# Designing a minibinder against a Marinicauda GAF domain protein

The target is a GAF domain-containing protein from Marinicauda.

Target sequence: MPISTDPPAQEPFPADYEALKIRIRRARPHLERVLHVAAHAFDAGAAVVSLSGNDEISFVVRHGAPHFSLPYRVAFCSHVIDSGAMLVIENAASDPVHGQNPLVKDMPFLRFYAGAPFTAPDGRVLGAVAVIDTEPRFRFSEGDREALAHLAAIASHLAFSGGRVRLLHGATSETVSALLQPG

Starting binder: MTKEEKKERFERQEKKHFAKKAELNALLANPDATAEEIRELSREASRDRKAFFEAMLHYYFYVELGQPEEDD

Modelled complex:
Amino acid sequence: MPISTDPPAQEPFPADYEALKIRIRRARPHLERVLHVAAHAFDAGAAVVSLSGNDEISFVVRHGAPHFSLPYRVAFCSHVIDSGAMLVIENAASDPVHGQNPLVKDMPFLRFYAGAPFTAPDGRVLGAVAVIDTEPRFRFSEGDREALAHLAAIASHLAFSGGRVRLLHGATSETVSALLQPG
Amino acid sequence: MTKEEKKERFERQEKKHFAKKAELNALLANPDATAEEIRELSREASRDRKAFFEAMLHYYFYVELGQPEEDD
């Protein structure tokens, strides 16, 4: 019964989507600061961290937006998750692929999206760090792309660097359990 | 906020945004407009745009789509 709460070292994070959300919630104040900077840097109405679930993407940390979820195929973040690459849509209304998206054609009439991979330490792409607006951009420069990539890397680091061994390995819980019941 | 309050906020922010946008467009068409006037009104328009977008997201996801409001 005293069981290890630690995952193996080679699997530093739980695969369970709900467990990832709990970890992200712990880092939320730091992630909110990163998103505030992102929204300001790109003059965007909203900045978000998203997490991929089975059939949906949830926007679990936010600046300028409430909590919400989208079907996987509707969310622009799905393209970042699938490709592992940054996606920039300067004006979705005139984009030949994304212009058909229901969030572009109807409320909330999205126009600008830029998202970079939000990654676990093992390299899995878990979601995206993105900025979103209803006003298009004339140009999202190479420098803007680099800045967004840095912000996404910082967000990823903040989410997963502190205390993960203690929480997921249950370094306290697994250690205590092993000491109490050597089986 | 109730659903009615979210809708009223959305409608109020919508009116404010489009009124400000029209005001800015008129200023940009005025040959006598100063750079300072344009910068000041542009900042106001940006603020109004962002407030409208946030209100629209609340209205769309919580009223039209009926998603539950999840707090921290």

All structures and binding outcomes here are computed predictions, with nothing measured at the bench.

## Candidate 1

Problem: Binder Phe10 touches target Met107, and binder Phe61 rests against target Phe68 and Leu70. Do Phe10Met and Phe61Trp push affinity up or down?

Solution: Sharply down, the prediction says, with no reliable bound structure. Tryptophan may be too bulky here, though either substitution could be responsible. The starting design remains the running best, the base for each candidate until one improves on it.

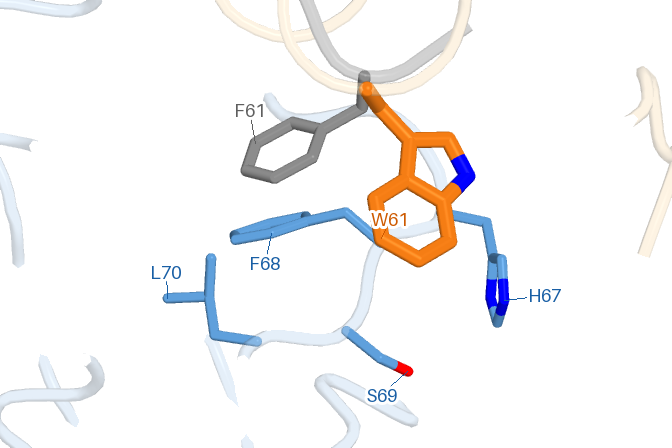
Phe61Trp near target Phe68 and Leu70, with the old side chain gray, the new one orange and target residues blue. In every panel, a dashed line is a polar contact in that particular model; the text goes by what most predictions agree on, which may be fewer bonds.

## Candidate 2

Problem: Binder Glu54 lies against target Gly64. Would Glu54Arg, together with Phe61Leu beside target Phe68 and Leu70, make binding worse or better?

Solution: Much worse, as modelled, and the binder's placement is uncertain. Leucine may miss the aromatic contact with target Phe68, but the charge reversal could also matter.

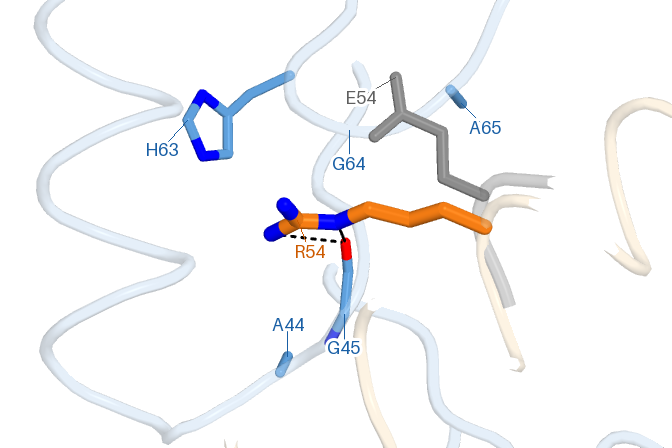
Glu54Arg beside target Gly64 and Ala65.

## Candidate 3

Problem: Binder Met56 nestles against target Met107, Pro108 and Phe109, while binder Asp72 forms a salt bridge with target Arg28. Is binding better with Met56Ser and Asp72Tyr?

Solution: No, it is predicted to be worse. The serine only grazes target Met107, and the tyrosine lies against target Lys21 and Val60. Binder Ser46 loses its hydrogen bond to target Asp43, binder Arg49 loses its salt bridge to that residue, and binder Phe53 trades target Asp133 for Pro108. The new packing probably cannot repay the lost hydrophobic and polar contacts.

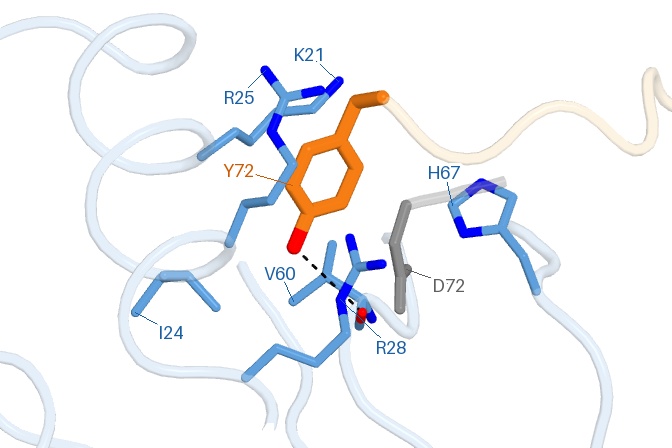
Asp72Tyr among target Lys21, Arg28 and Val60.

## Candidate 4

Problem: Binder Arg49 forms salt bridges with target Asp43, Asp133 and Glu135. Binder Tyr59 touches target Met107, and binder Tyr62 meets target Pro66 and hydrogen-bonds to the His67 backbone. Do Arg49Gln, Tyr59Arg and Tyr62Phe make a better or a worse binder?

Solution: A far worse one, by prediction, with no trustworthy docking. Glutamine lacks the charge for the acidic patch and phenylalanine lacks a hydroxyl, so several losses may add up.

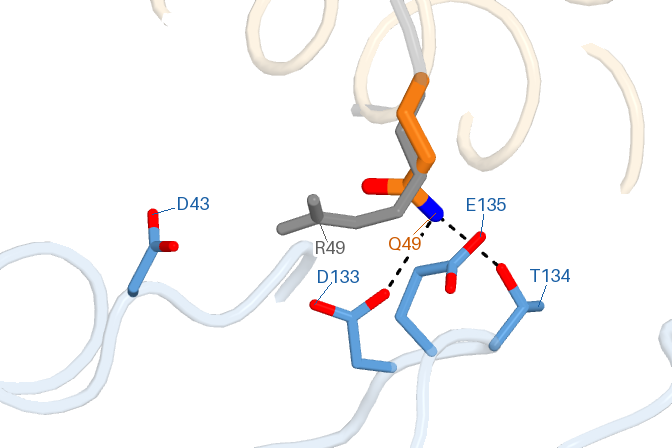
Arg49Gln facing target Asp43, Asp133 and Glu135.

## Candidate 5

Problem: Binder Glu8 has no steady partner on the target, while binder His58 leans on target Pro66. What happens to binding with Glu8Ala and His58Ser?

Solution: Predicted binding deteriorates badly, leaving the complex ill-defined. Rings often pack well against proline, and serine may be too small to do that job.

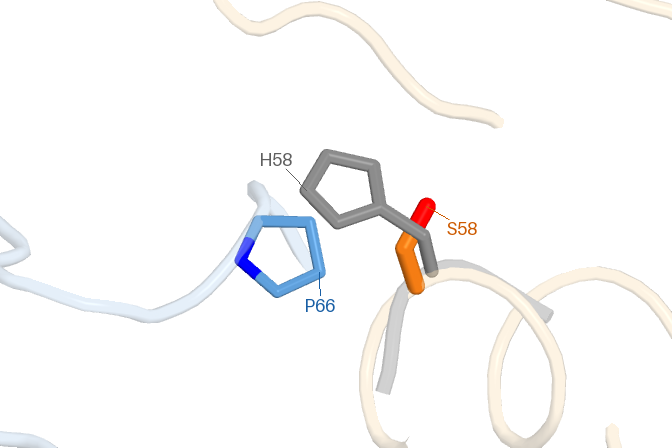
His58Ser next to target Pro66.

## Candidate 6

Problem: Binder Phe61 contacts target Phe68 and Leu70, and binder Glu64 just brushes target Met107. Do Phe61Tyr and Glu64Gln move affinity up or down?

Solution: Far down in the calculation, which finds no convincing fit. Both changes look mild, but tyrosine's hydroxyl may be costly to bury against a hydrophobic patch.

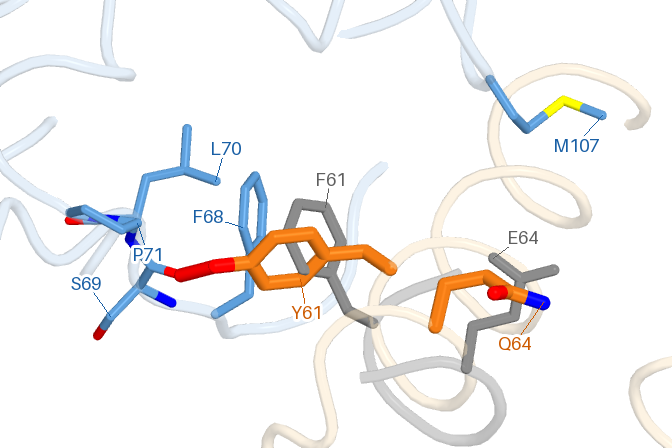
Phe61Tyr and Glu64Gln with target Phe68, Leu70 and Met107.

## Candidate 7

Problem: Binder Phe53 sits in a pocket formed by target Gly45, Leu110, Ile132, Asp133 and Thr134. Would Phe53Leu, plus Tyr62Asn at target Pro66 and His67, make binding worse or better?

Solution: Far worse, the prediction suggests, and no binding mode is dependable. Both substitutions replace rings with smaller side chains, plausibly leaving gaps.

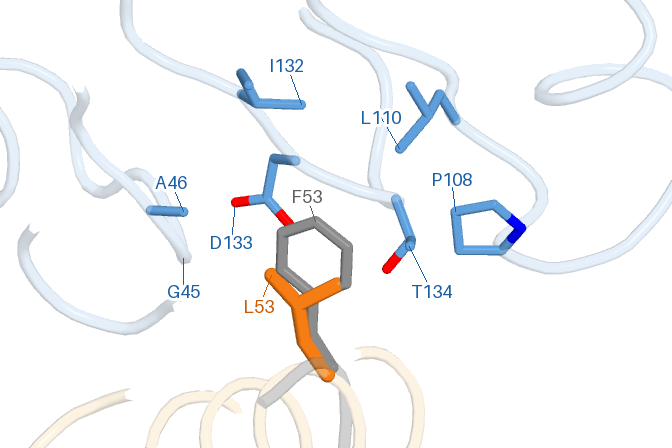
Phe53Leu among target Gly45, Leu110 and Ile132.

## Candidate 8

Problem: Binder Phe10 meets target Met107, while binder His58 and Phe61 line the target's Pro66 to Leu70 stretch. Does the design bind better with Phe10Met, His58Ser and Phe61Tyr?

Solution: No, modelled binding is much worse, and the contacts cannot be read reliably. Each substitution has already appeared in a losing pair, so none can be singled out.

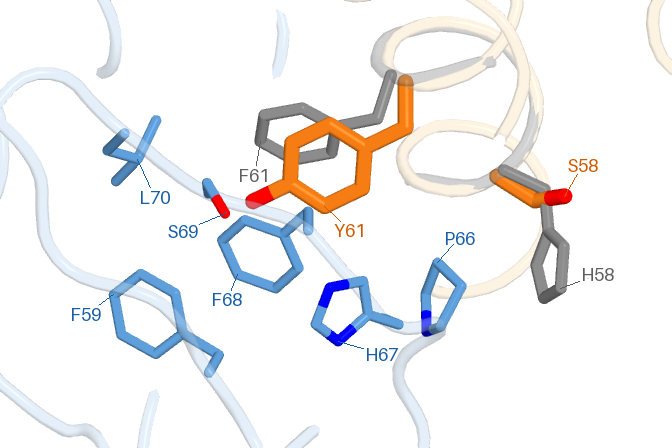
Phe61Tyr and His58Ser along target Pro66, Phe68 and Leu70.

## Candidate 9

Problem: Binder Glu54 touches target Gly64, and binder Tyr60 covers target Leu103, Met107 and Pro108. Do Glu54Val and Tyr60Asn give a better or a worse binder?

Solution: A much worse binder is predicted, without a clear seat on the target. Asparagine probably covers the hydrophobic patch poorly, and beta-branched valine may weaken the helix.

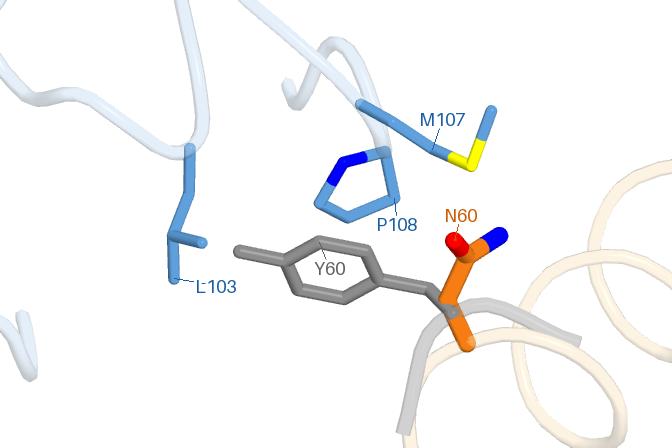
Tyr60Asn beside target Leu103, Met107 and Pro108.

## Candidate 10

Problem: Binder Phe53 fills the pocket by target Ile132, and binder His58 contacts target Pro66. What happens when the binder carries Phe53Leu and His58Tyr?

Solution: Computed binding falls steeply, and the arrangement becomes doubtful. A second loss involving Phe53Leu hints at an underfilled pocket, without clearing the tyrosine.

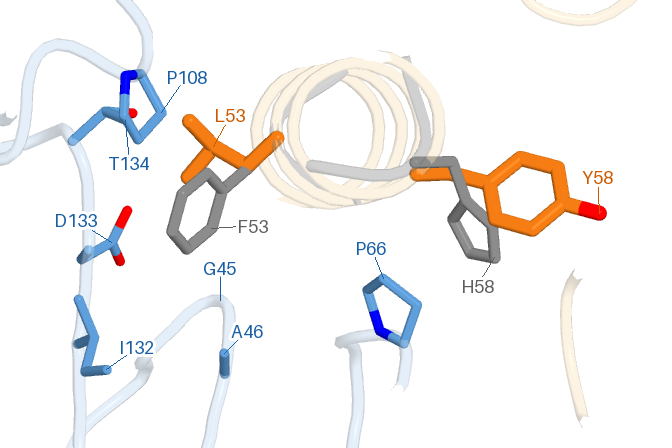
Phe53Leu and His58Tyr with target Gly45, Pro66 and Ile132.

## Candidate 11

Problem: Neither Glu14 in the binder's first helix nor Asp71 in its tail holds a steady target contact. Do Glu14Gln and Asp71Glu push affinity up or down?

Solution: Up, according to the prediction, and both carry forward into the new running best. Binder Gln14 still has no lasting contact, but binder Glu71 now rests against target His67. Binder Arg49 adds packing with target Asp133, and binder Phe53 with target Ala46. Glutamate's extra methylene may supply useful reach, although neither substitution is tested alone.

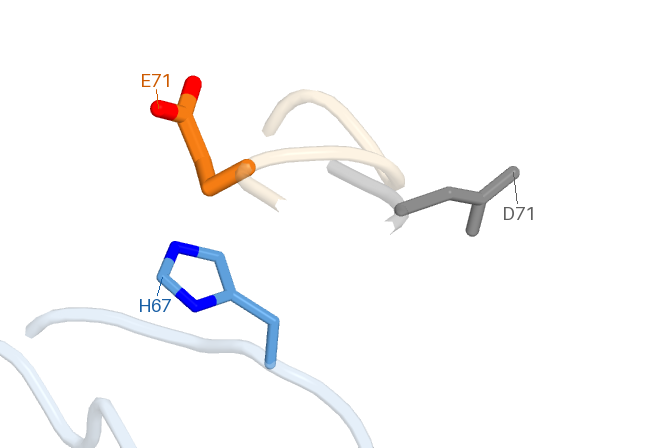
Asp71Glu near target His67.

## Candidate 12

Problem: Binder Arg49 pairs with target Asp43 and Asp133, binder His58 meets target Pro66, and binder Pro68 skims target His67. Would Arg49Leu, His58Asp and Pro68Lys make binding worse or better?

Solution: Far worse than the running best in the model, with no credible complex. Leucine cannot form salt bridges, a likely cost that echoes Arg49Gln.

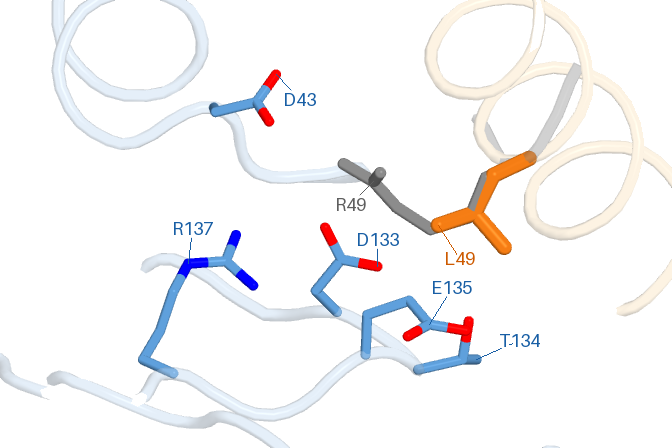
Arg49Leu facing target Asp43, Asp133 and Glu135.

## Candidate 13

Problem: Binder Phe53 occupies its pocket, now including target Ala46, while binder Glu69 hardly reaches target His67. Is binding better with Phe53Leu and Glu69Pro?

Solution: No, it is expected to be far worse, and the geometry is unresolved. Leucine again seems a poor stand-in for the ring, and proline may also constrain the tail.

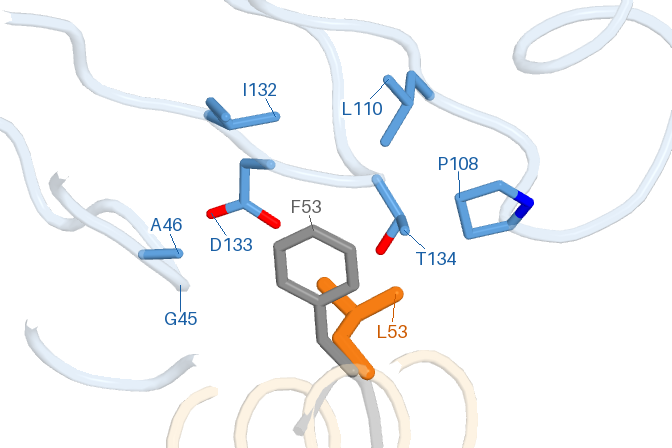
Phe53Leu with target Ala46, Leu110 and Ile132.

## Candidate 14

Problem: Binder His58 and Glu71 touch target Pro66 and His67 respectively, and binder Glu64 grazes target Met107. Do His58Thr, Glu64Pro and Glu71Asp yield a better or a worse binder?

Solution: A much worse one, as computed, with no secure placement. Proline may disrupt the end of the binding helix, while the other substitutions remove a ring and shorten a contacting side chain.

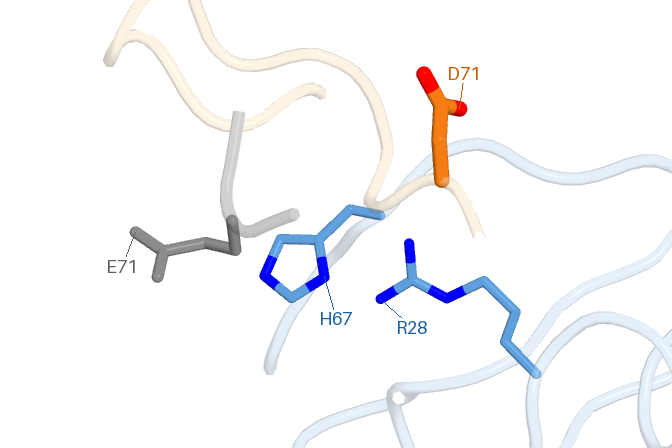
Glu71Asp near target Arg28 and His67.

## Candidate 15

Problem: Binder Phe53 lies in the pocket by target Leu110, and binder Glu71 against target His67. What happens to binding with Phe53Leu and Glu71Arg?

Solution: It deteriorates greatly in the prediction, which cannot position the binder with certainty. Phe53Leu has now lost with four different partners, making it the likelier culprit, though the reversed charge may contribute.

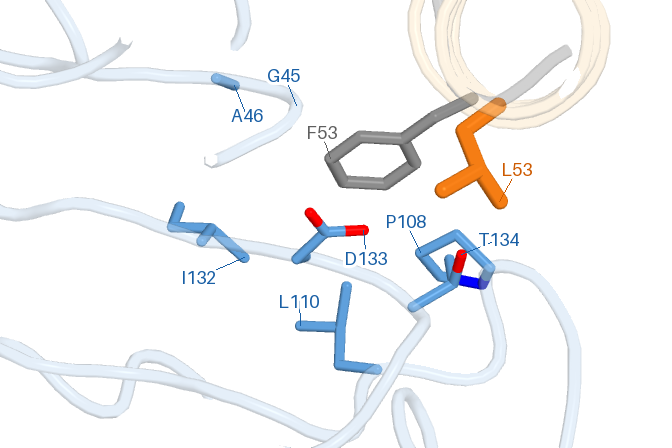
Phe53Leu amid target Gly45, Ile132 and Thr134.

## Candidate 16

Problem: Binder Phe53 holds the same pocket, and binder Tyr62 engages target Pro66 and His67. Do Phe53Tyr and Tyr62His send affinity up or down?

Solution: Steeply down, as modelled, with no firm bound structure. The pocket may have no room for a hydroxyl, and histidine may fall short of the target's His67 backbone.

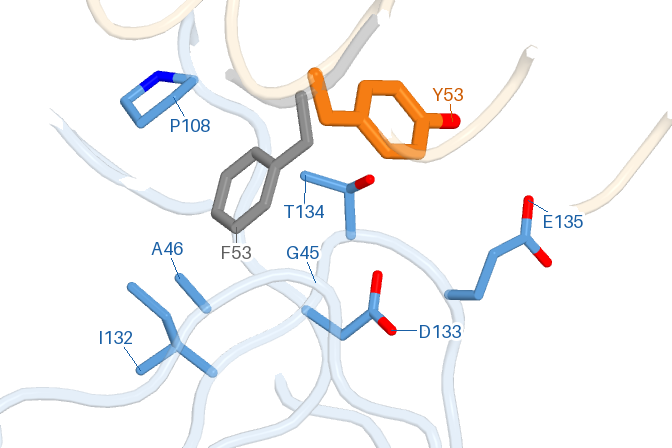
Phe53Tyr among target Gly45, Ala46, Ile132 and Asp133.

## Candidate 17

Problem: Binder Phe52 has no stable target contact, binder Glu54 touches target Gly64, and binder Glu64 brushes target Met107. Would Phe52Tyr, Glu54Phe and Glu64Leu make binding worse or better?

Solution: Better, by prediction, and all three join the running best. Binder Phe54 spreads across target Gly64, Ala65 and Pro66, while binder Tyr52 and Leu64 engage no more than their predecessors. Binder Lys50 loses its contact with target Gly45. A flat ring covering these small loop residues plausibly explains the gain, but its effect is not isolated.

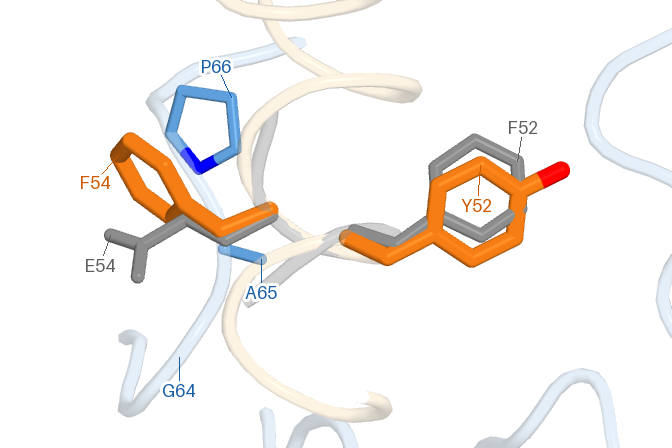
Glu54Phe and Phe52Tyr with target Gly64, Ala65 and Pro66.

## What this target wants

Candidate 17 is the overall best, predicted to bind far better than the start and with a confidently modelled interface. It carries Glu14Gln, Phe52Tyr, Glu54Phe, Glu64Leu and Asp71Glu.

Final binder: MTKEEKKERFERQQKKHFAKKAELNALLANPDATAEEIRELSREASRDRKAYFFAMLHYYFYVLLGQPEEED

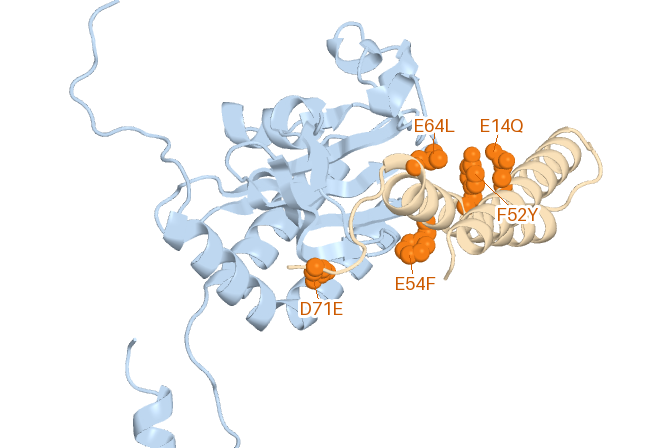
The final complex, with the target pale blue, the binder pale orange and side chains that differ from the start as orange spheres.

The predictions favor a largely aromatic face on the binder's second helix. Phe53 fills the pocket by target Leu110 and Ile132, and Phe61 meets target Phe68 and Leu70. Binder Phe54, Leu57, His58 and Tyr62 surround target Pro66, with the tyrosine also hydrogen-bonding to the target backbone. Binder Phe10, Met56, Tyr59 and Tyr60 provide bulky, hydrophobic cover for target Met107.

Around that core, the predictions favor complementary charges. Binder Arg49, Lys50 and Lys21 form salt bridges with the target's acidic patch of Asp43, Asp133 and Glu135, supported by a hydrogen bond from binder Ser46. In the final model, binder Glu71 pairs with target Arg28 and Arg62.

The predictions argue against replacing binder Phe53 or Phe61, even with tyrosine, removing the charge of Arg49, swapping out His58 or Tyr62, or shrinking Met56 or Tyr60. Because substitutions always come in groups, these are inferences. Both predicted gains leave that core intact and change positions that previously made little or no contact.